Designing an antibody Fv against a bacterial ArsR-type helix-turn-helix protein

Target, an HTH arsR-type domain-containing protein: MATKAKSASPALTDLRALEQAAECLKTLAHPHRLRMVQMLLRGRYTVGELAEACGIASHMASEHLRLMQRCGFLTSEKDGRRAYYQVAEPHLADLMRCVEARFGG

Starting Fv, numbered sequentially along each chain: VH: EVQLQESGPSLVKPSQTLSLTCSVTGDSVTDDDWSWIRKFPGNKLEYMGYIDERGRTYYHPSLKSRISITRDTSKNQYYLQLNSVTTEDTATYYCARYPLEYWGQGTSVTVSS VL: DIVLTQSPATLSVTPGDSVSLSCRASQSFDFGLHWYQQKSHESPRLLIKYTTELVSGIPSRFSGSGSGTDFTLSINSVETEDFGMYFCQQSGENYITFGGGTKLEIK

Co-folded model of the target and the binder:
């Protein structure tokens, strides 16, 4: 006898919350931002090192990092005279694993 | 508080090199991106370029063959060199810290025979 | 290159009027738009960063809005100290560019 159990569905996420989630996901929709997340999940890098890896100016890397910080993906801290960013969202690693599995990363 | 001050000649002859100094206090030139911007007669602004915390430079493509931005970390200064100037380089020159919240007072440079 | 086109070139108003200054980009960009005021014989002063963020110390009669390629600086009830030039600015990955400016002048 096949069980056709409809588990009790939790209430669907409010559309305003999904709008916020969509804006945060759009923050990752850039190859340089994806590359920076990929690197930050694996190690500790200066803004300049992240910029070099992406082939972009350091101030552009700072702008990308600030965007990701604003939606909560990253935090920053100062170590000496340098700012370092680190992954703050615990599920970001899972998201990046999916991206890497799909696109050969 | 971050303060920037431009210094250098107010008159340069055509074909010569324009050299300007930006003196920075309240921050280190090794900690941020440091820019040069100019305002032409007629109120047009042009972003000229910057030097980053690692000493890498980026230049406006139209200036790339003539511009050099350098720094001296021991003096906490950074510099603009613009070679082979013409009268079209007559402008007010500003130094600024990116994201361009802190600007110097500006220095007026006239290129004339 | 991202070209920023500001309009109108000159806006003549009476103190107390509310006004909107336009900046249109030739293509969309990620980092939002910044607005500057420059009065005669002064350095540019940052008013709004990242399209909507009012800089500390700037009067609340200034506000920014827009998205995509169309951006607006609004001044609610213009005061005599507000007359001068206004510039928009964007950061692209290779170039920072400024708009051509709008002159706000007394009618």
């Amino acid at each position: 006898m096949a069980t056709k159990a409809k588990s009790a569905s939790p209430a669907l996420t409010d559309l305003r919350a999904l709008e916020q989630a969509a804006e945060c996901l759009k923050t990752l929709a850039h190859p340089h931002r994806l590359r920076m997340v990929q690197m930050l999940l694996r190690g500790r890098y200066t803004v300049g090192e992240l910029a070099e890896a992406c082939g972009i100016a350091s101030h552009m890397a700072s702008e990308h990092l600030r965007l990701m910080q604003r939606c909560g993906f990253l935090t920053s801290e100062k170590d000496g005279r340098r700012a370092y960013y680190q992954v703050a969202e615990p599920h970001l690693a899972d998201l990046m694993r999916c991206v890497e599995a799909r696109f050969g990363g | 508080e971050v303060q920037l001050q431009e210094s250098g000649p107010s008159l340069v002859k055509p074909s010569q090199t324009l050299s300007l100094t930006c003196s920075v206090t309240g921050d280190s030139v090794t900690d941020d991106d440091w820019s040069w911007i100019r305002k032409f007669p007629g109120n047009k602004l042009e972003y000229m370029g910057y030097i980053d915390e690692r000493g890498r430079t980026y230049y406006h493509p139209s200036l790339k063959s003539r511009i050099s931005i350098t720094r001296d970390t021991s003096k906490n200064q950074y510099y603009l060199q613009l070679n082979s100037v013409t009268t079209e380089d007559t402008a007010t020159y500003y130094c600024a810290r990116y994201p361009l919240e802190y600007w110097g007072q500006g220095t007026s440079v006239t290129v004339s025979s | 290159d991202i070209v920023l086109t500001q309009s109108p070139a000159t806006l003549s108003v009476t103190p107390g009027d509310s006004v909107s200054l336009s900046c249109r980009a030739s293509q969309s960009f990620d980092f939002g738009l910044h607005w500057y005021q420059q009065k005669s014989h002064e350095s540019p002063r940052l008013l709004i960063k990242y399209t909507t963020e009012l800089v500390s110390g700037i009067p609340s009669r200034f506000s920014g809005s827009g998205s995509g390629t169309d951006f607006t600086l609004s001044i609610n009830s213009v005061e005599t100290e507000d007359f001068g030039m206004y510039f928009c600015q964007q950061s692209g990955e290779n170039y920072i560019t400024f708009g051509g400016g709008t002159k706000l002048e007394i009618k």

All structures and binding changes here are computed predictions, and none is measured.

Design 1. Heavy E53Y replaces a CDR-H2 glutamate that hydrogen-bonds to the backbone of target G48 and rests against R82. The edit presumably makes the Fv a poorer binder than the parent. The variant cannot be placed reliably, but a bulky ring may fit badly so near the target backbone.

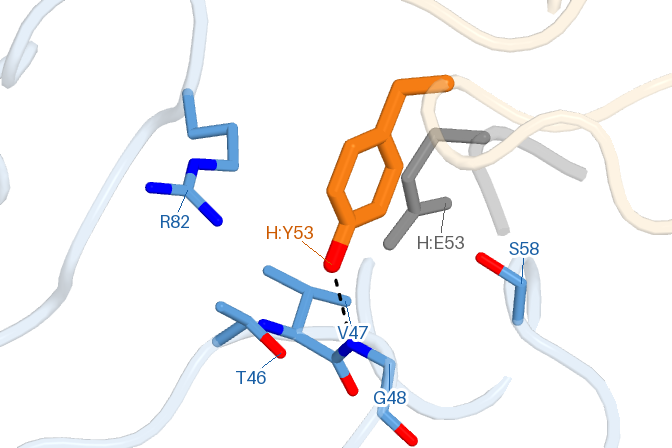
Heavy E53Y near target G48, S58 and R82, with the old side chain gray, the new one orange and target residues blue. In every panel, a dashed line is a polar contact in that particular model; the text goes by what most predictions agree on, which may be fewer bonds.

Design 2. In heavy T30Y + heavy Y50D, the CDR-H1 threonine only grazes target R82, while the CDR-H2 tyrosine bonds to the S58 backbone and leans on H59. This is probably a neutral change for binding, and the parent stays. Heavy Y30 lies against target R81 and R82, and heavy D50 hydrogen-bonds to H59, perhaps offsetting the lost ring.

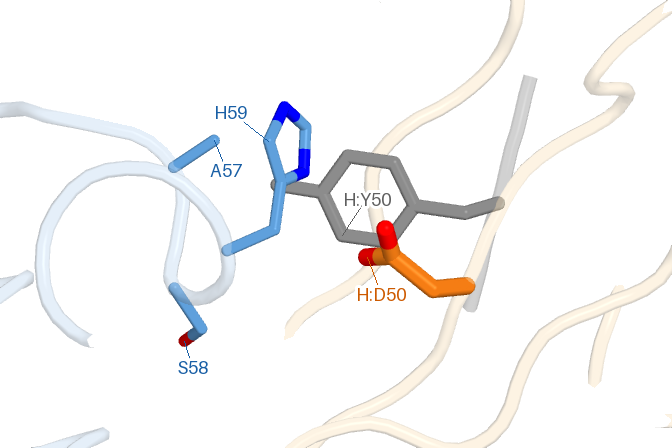
Heavy Y50D beside target A57, S58 and H59.

Design 3. Heavy D52L removes a CDR-H2 aspartate that touches and hydrogen-bonds to target S58. The variant is expected to lose affinity. No dependable pose emerges; leucine's inability to bond to the serine is a plausible cause.

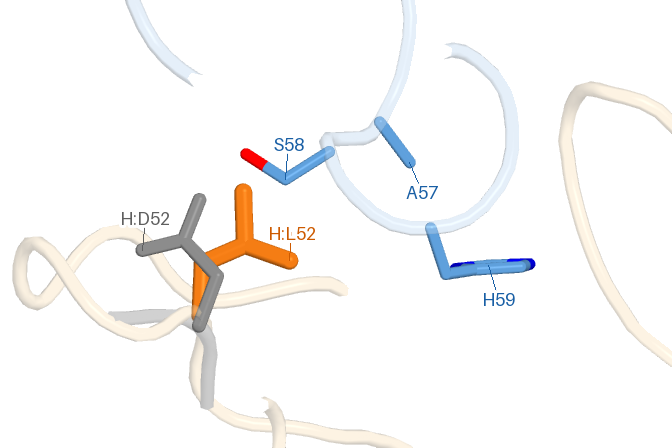
Heavy D52L laid onto the parent's pose, with target A57, S58 and H59.

Design 4. Heavy E53L + light Y50H changes the glutamate beside target G48 and R82, and a CDR-L2 tyrosine that bonds to E63 and R66. By the model's reckoning, the variant binds about as well as the parent, which is kept. Heavy L53 settles against target G48 and S58, and light H50 keeps both bonds. Histidine seems a fair substitute as another polar ring, and heavy 53 evidently need not be acidic.

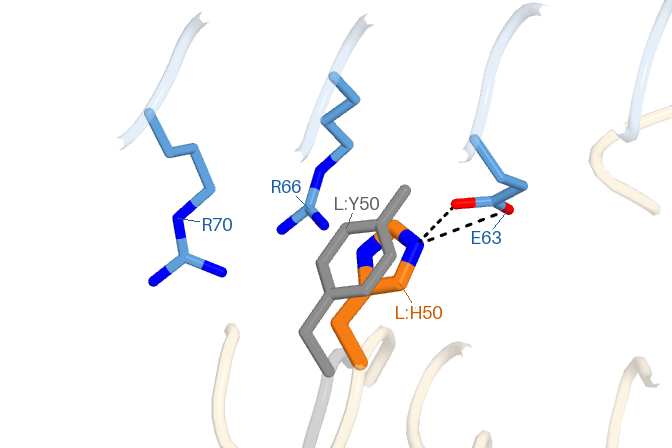
Light Y50H with target E63, R66 and R70.

Design 5. Light D30S takes away a CDR-L1 aspartate that forms a salt bridge with target R33. Predicted affinity falls sharply. The complex is too uncertain to read, but the lost charge pairing is a likely reason.

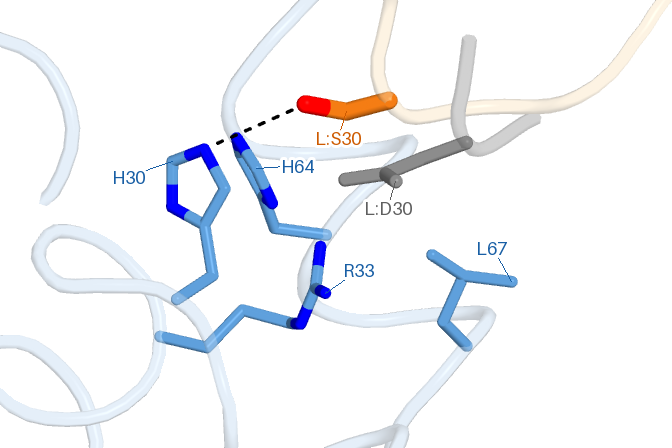
Light D30S near target H30, R33, H64 and L67.

Design 6. Light F31I alters the CDR-L1 ring lying across target M60, E63 and H64. For binding, it presumably leaves the Fv on par with the parent, and it is not adopted. Isoleucine still meets target E63 and H64, while light S91 gains a bond to E63 and light Y50 loses one. A smaller hydrophobic group appears sufficient on this helical surface.

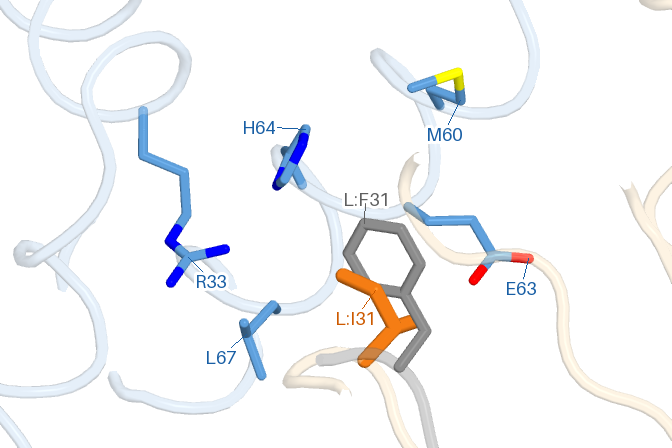
Light F31I with target R33, M60, E63, H64 and L67.

Design 7. Light T51E changes a CDR-L2 threonine with no consistent target contact. The result is probably a better binder, and it becomes the parent. Light E51 forms a salt bridge with target R70, suggesting that an acid suits this arginine-bearing helix. The heavy chain also resettles: its D33 bonds to target H59 and its E53 to S58, while its Y50 loses the bond to the S58 backbone.

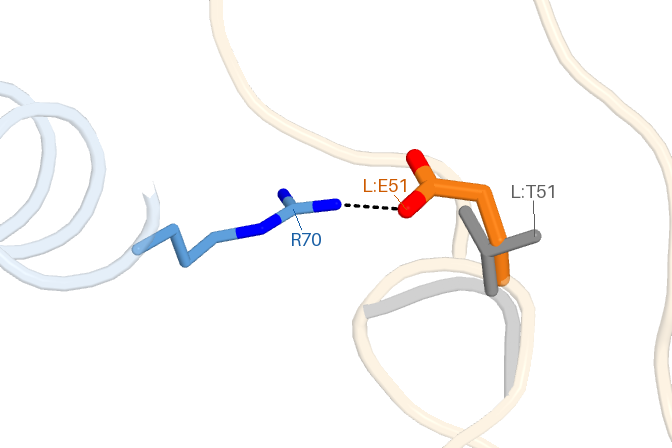
Light T51E and target R70, with the old binder laid onto the new pose.

Design 8. In heavy Y50H + light E53Q, the tyrosine rests on target A57 and H59, and the CDR-L2 glutamate pairs with R66. The variant is predicted to lose a great deal of affinity. Heavy H50 touches and bonds to target H59, but light Q53 merely brushes R70. Since heavy 50 tolerates aspartate in design 2, the lost salt bridge is the likelier cause, though neither edit is tested alone.

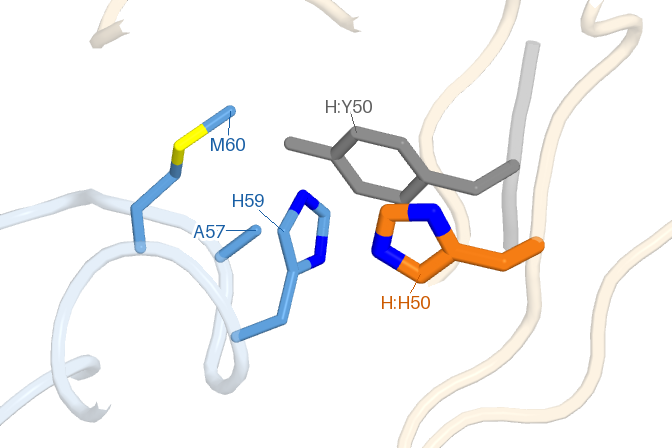
Heavy Y50H beside target A57, H59 and M60.

Design 9. Heavy Y98H + light G92D replaces a CDR-H3 tyrosine that contacts target H59 and bonds to E63, and a CDR-L3 glycine at the edge of M60. The model rates the variant a stronger binder than the parent, and both edits carry forward. Heavy H98 stays against target H59 without the E63 bond, light D92 hardly reaches M60, and heavy D33 gains a bond to the S58 backbone. A smaller ring may let the heavy chain seat better, but credit cannot be divided.

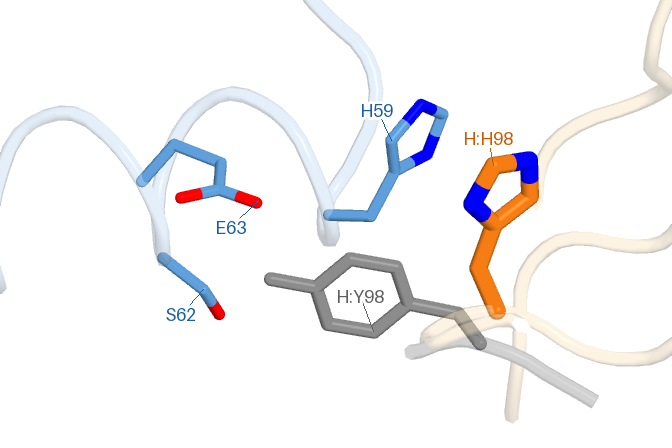
Heavy Y98H with target H59, S62 and E63.

Design 10. Heavy R56L + light F31H changes a CDR-H2 arginine that pairs with target E52 and bonds to the I56 backbone, and the ring covering E63, H64 and L67. The pair is predicted to be strongly affinity-reducing. No trustworthy pose results. Losing the arginine's charge or making a hydrophobic contact polar could each be responsible.

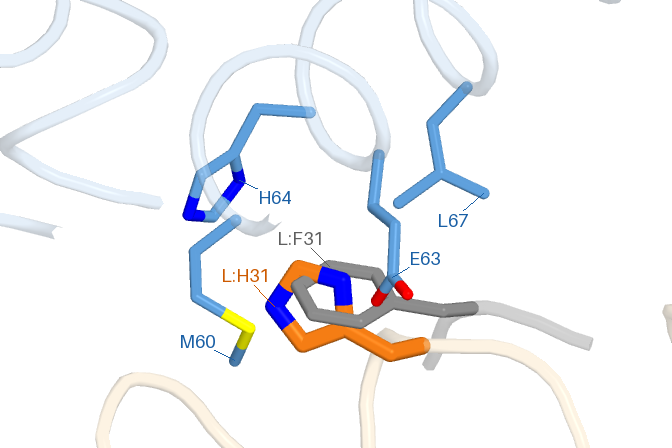
Light F31H near target M60, E63, H64 and L67.

Design 11. Light F31W + light E93D changes that same ring and a CDR-L3 glutamate that bonds to target H32 and H64 and touches M60. The pair presumably leaves binding inferior to the parent's. Light W31 covers target M60, E63, H64 and L67, while light D93 only skims H30, M60 and H64. Aspartate may be too short to reach the histidines, although the tryptophan could also contribute.

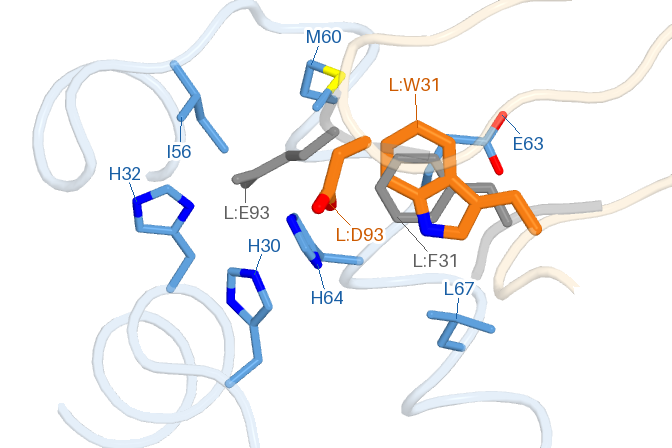
Light F31W + light E93D with target H30, H32, M60, E63, H64 and L67.

Design 12. Heavy Y58A trims a CDR-H2 tyrosine that has no lasting contact with the target. This probably gives a better binder, and it is the new parent. The alanine makes no steady contact either, but light E93 now touches and bonds to target H30. The effect seems indirect, and the contacts do not show how it arises.

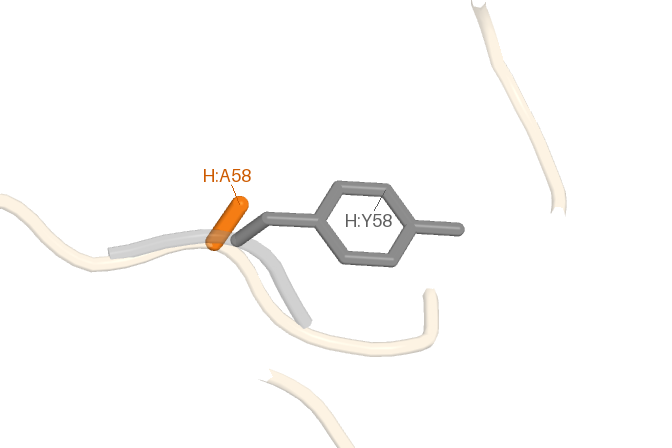
Heavy Y58A, with no target residue close enough to draw.

Design 13. Heavy D33Y replaces a CDR-H1 aspartate that nestles against target S58 and H59, bonding to both backbones and the histidine side chain. The variant is expected to lose much of its affinity. Tyrosine keeps only a contact with target H59, and heavy R56 loses its bond to the I56 backbone. A small hydrogen-bond acceptor appears to fit here in a way a large ring cannot.

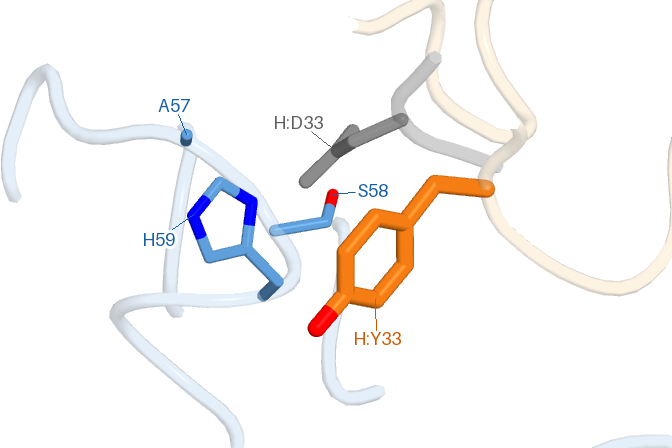
Heavy D33Y beside target A57, S58 and H59.

Design 14. Light D92F changes the CDR-L3 aspartate that just brushes target M60. By the model's reckoning, the variant is a far weaker binder than the parent. Phenylalanine finds no steady partner, and light E93 slips off target M60. These small changes do not explain so large a drop; loop shape or lost negative charge may matter.

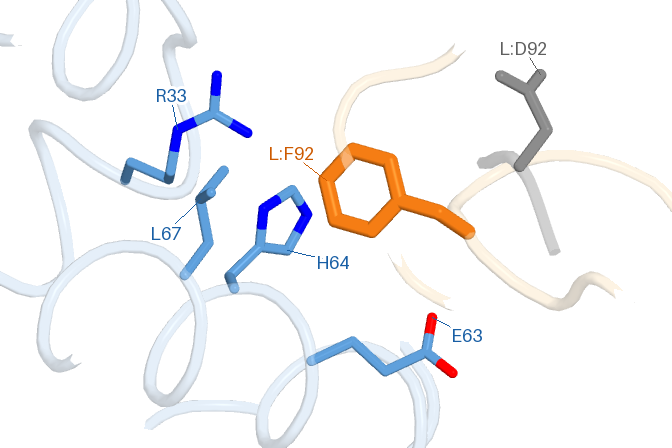
Light D92F with target R33, E63, H64 and L67.

Design 15. In light S91V + light E93R, both in CDR-L3, the serine bonds to target E63, and the glutamate bonds to H30 and touches M60. The prediction classes the pair as affinity-reducing. Light V91 sits against target M60 and E63 without a hydrogen bond, and light R93 loses steady contact. Either lost polar interaction could account for the decline.

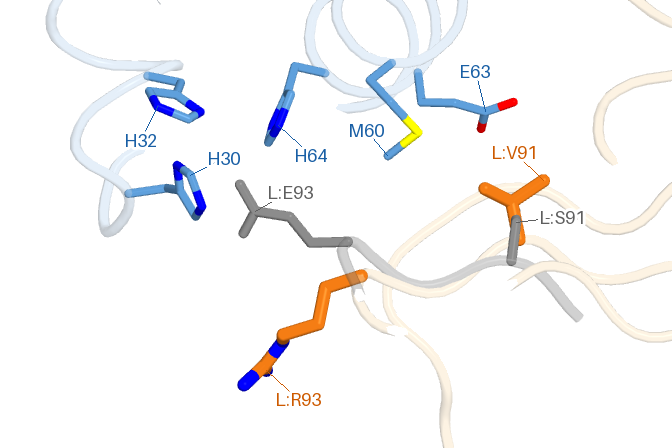
Light S91V + light E93R with target H30, H32, M60, E63 and H64.

Design 16. Light Y50S shrinks the tyrosine that bonds to target E63 and lies against E63 and R66. It presumably makes the Fv a poorer binder than the parent. Serine bonds to target R66 but gives up the ring's contacts, and light K49 now sits near that like-charged arginine. Together with design 4, this suggests that the site favors a polar ring.

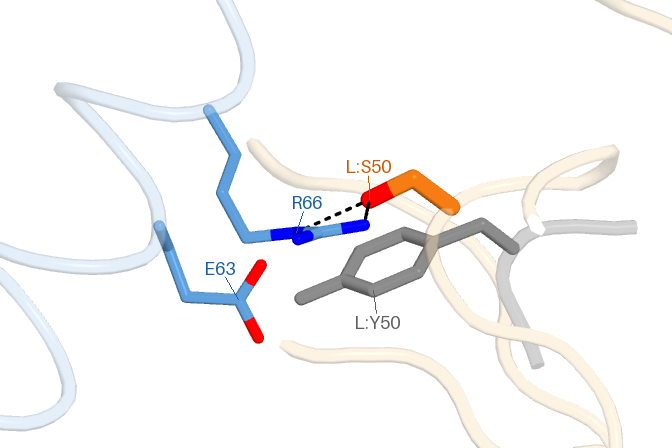
Light Y50S between target E63 and R66.

Design 17. Heavy D52Q + light Y50T changes the aspartate, now resting on target A57, and the same tyrosine at E63 and R66. The result is probably a worse binder. Heavy Q52 still meets target A57, while light T50 bonds to R66 and touches R70, and light K49 again nears R66. The missing ring may be costly, as with serine, though the glutamine's share is unknown.

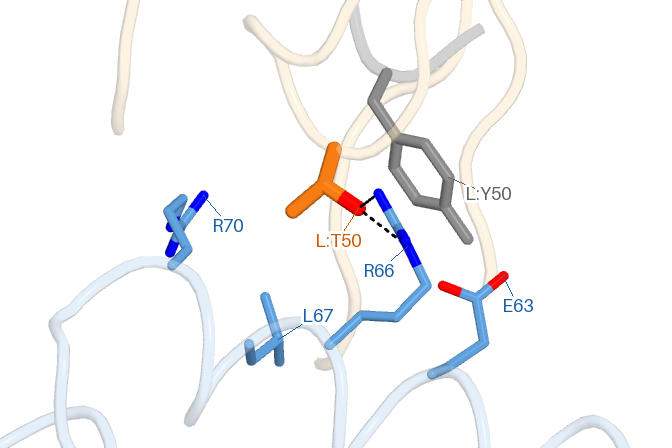
Light Y50T with target E63, R66, L67 and R70.

Design 18. Heavy R56A + light Y50R replaces the arginine engaging target E52 and I56, and the tyrosine at E63 and R66. The variant is predicted to lose affinity. Heavy A56 makes no steady contact, and light R50 puts a positive charge against target R66. Salt bridges from heavy R54 to target E52 and from light E53 to target R66 also vanish, so poorer charge matching on both chains is a plausible cause.

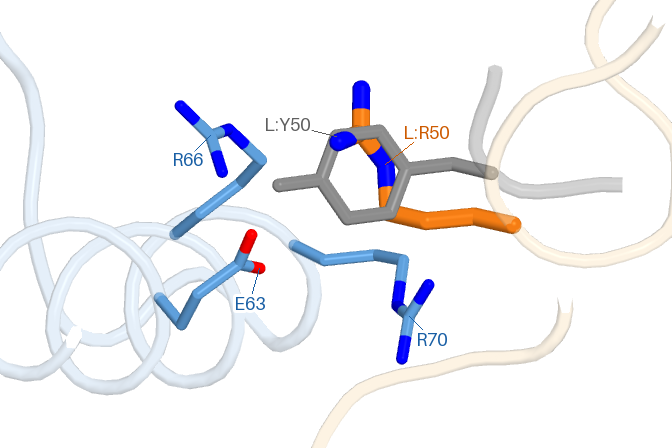
Light Y50R near target E63, R66 and R70.

The best overall is design 12, which carries light T51E + heavy Y98H + light G92D + heavy Y58A. It is predicted to bind far better than the starting Fv, with a moderately confident interface.

Final sequence: VH: EVQLQESGPSLVKPSQTLSLTCSVTGDSVTDDDWSWIRKFPGNKLEYMGYIDERGRTAYHPSLKSRISITRDTSKNQYYLQLNSVTTEDTATYYCARHPLEYWGQGTSVTVSS VL: DIVLTQSPATLSVTPGDSVSLSCRASQSFDFGLHWYQQKSHESPRLLIKYETELVSGIPSRFSGSGSGTDFTLSINSVETEDFGMYFCQQSDENYITFGGGTKLEIK

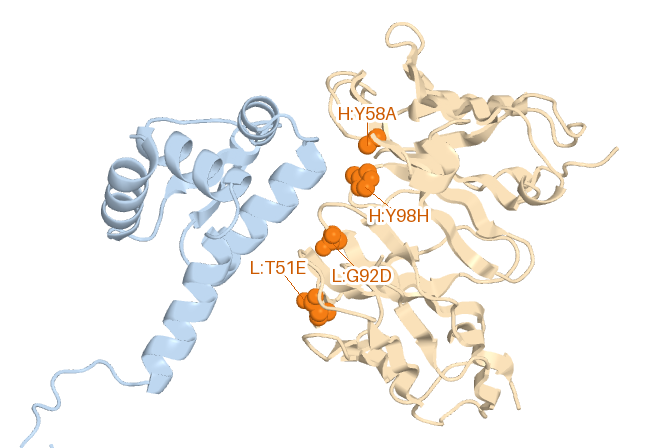
The final complex, with the target pale blue, the binder pale orange and side chains that differ from the start as orange spheres.

On the heavy chain, the predictions favor small polar groups facing target S58 and H59, above all heavy D33. Heavy Y50 and H98 set rings against target H59, heavy D52 sits by A57, and heavy E53 bonds to S58. Heavy R54 and R56 supply positive charge for target E52, and heavy D27 pairs with R81. Heavy 58, away from the target, does better with alanine than tyrosine.

On the light chain, they favor a hydrophobic side chain at 31 over target M60, E63, H64 and L67, and a polar ring at 50 between E63 and R66. Light S91 bonds to target E63, light E53 pairs with R66, and light E93 reaches H30, though their replacements are tested only in pairs. Acids are also favored at light 30, 51 and 92, even though none makes a firm contact in the final model.

The predictions argue against bulky aromatics at heavy 33, heavy 53 and light 92, leucine at heavy 52, and small or positive side chains at light 50. They also disfavor designs that strip heavy R56 or the light-chain acids of their charge.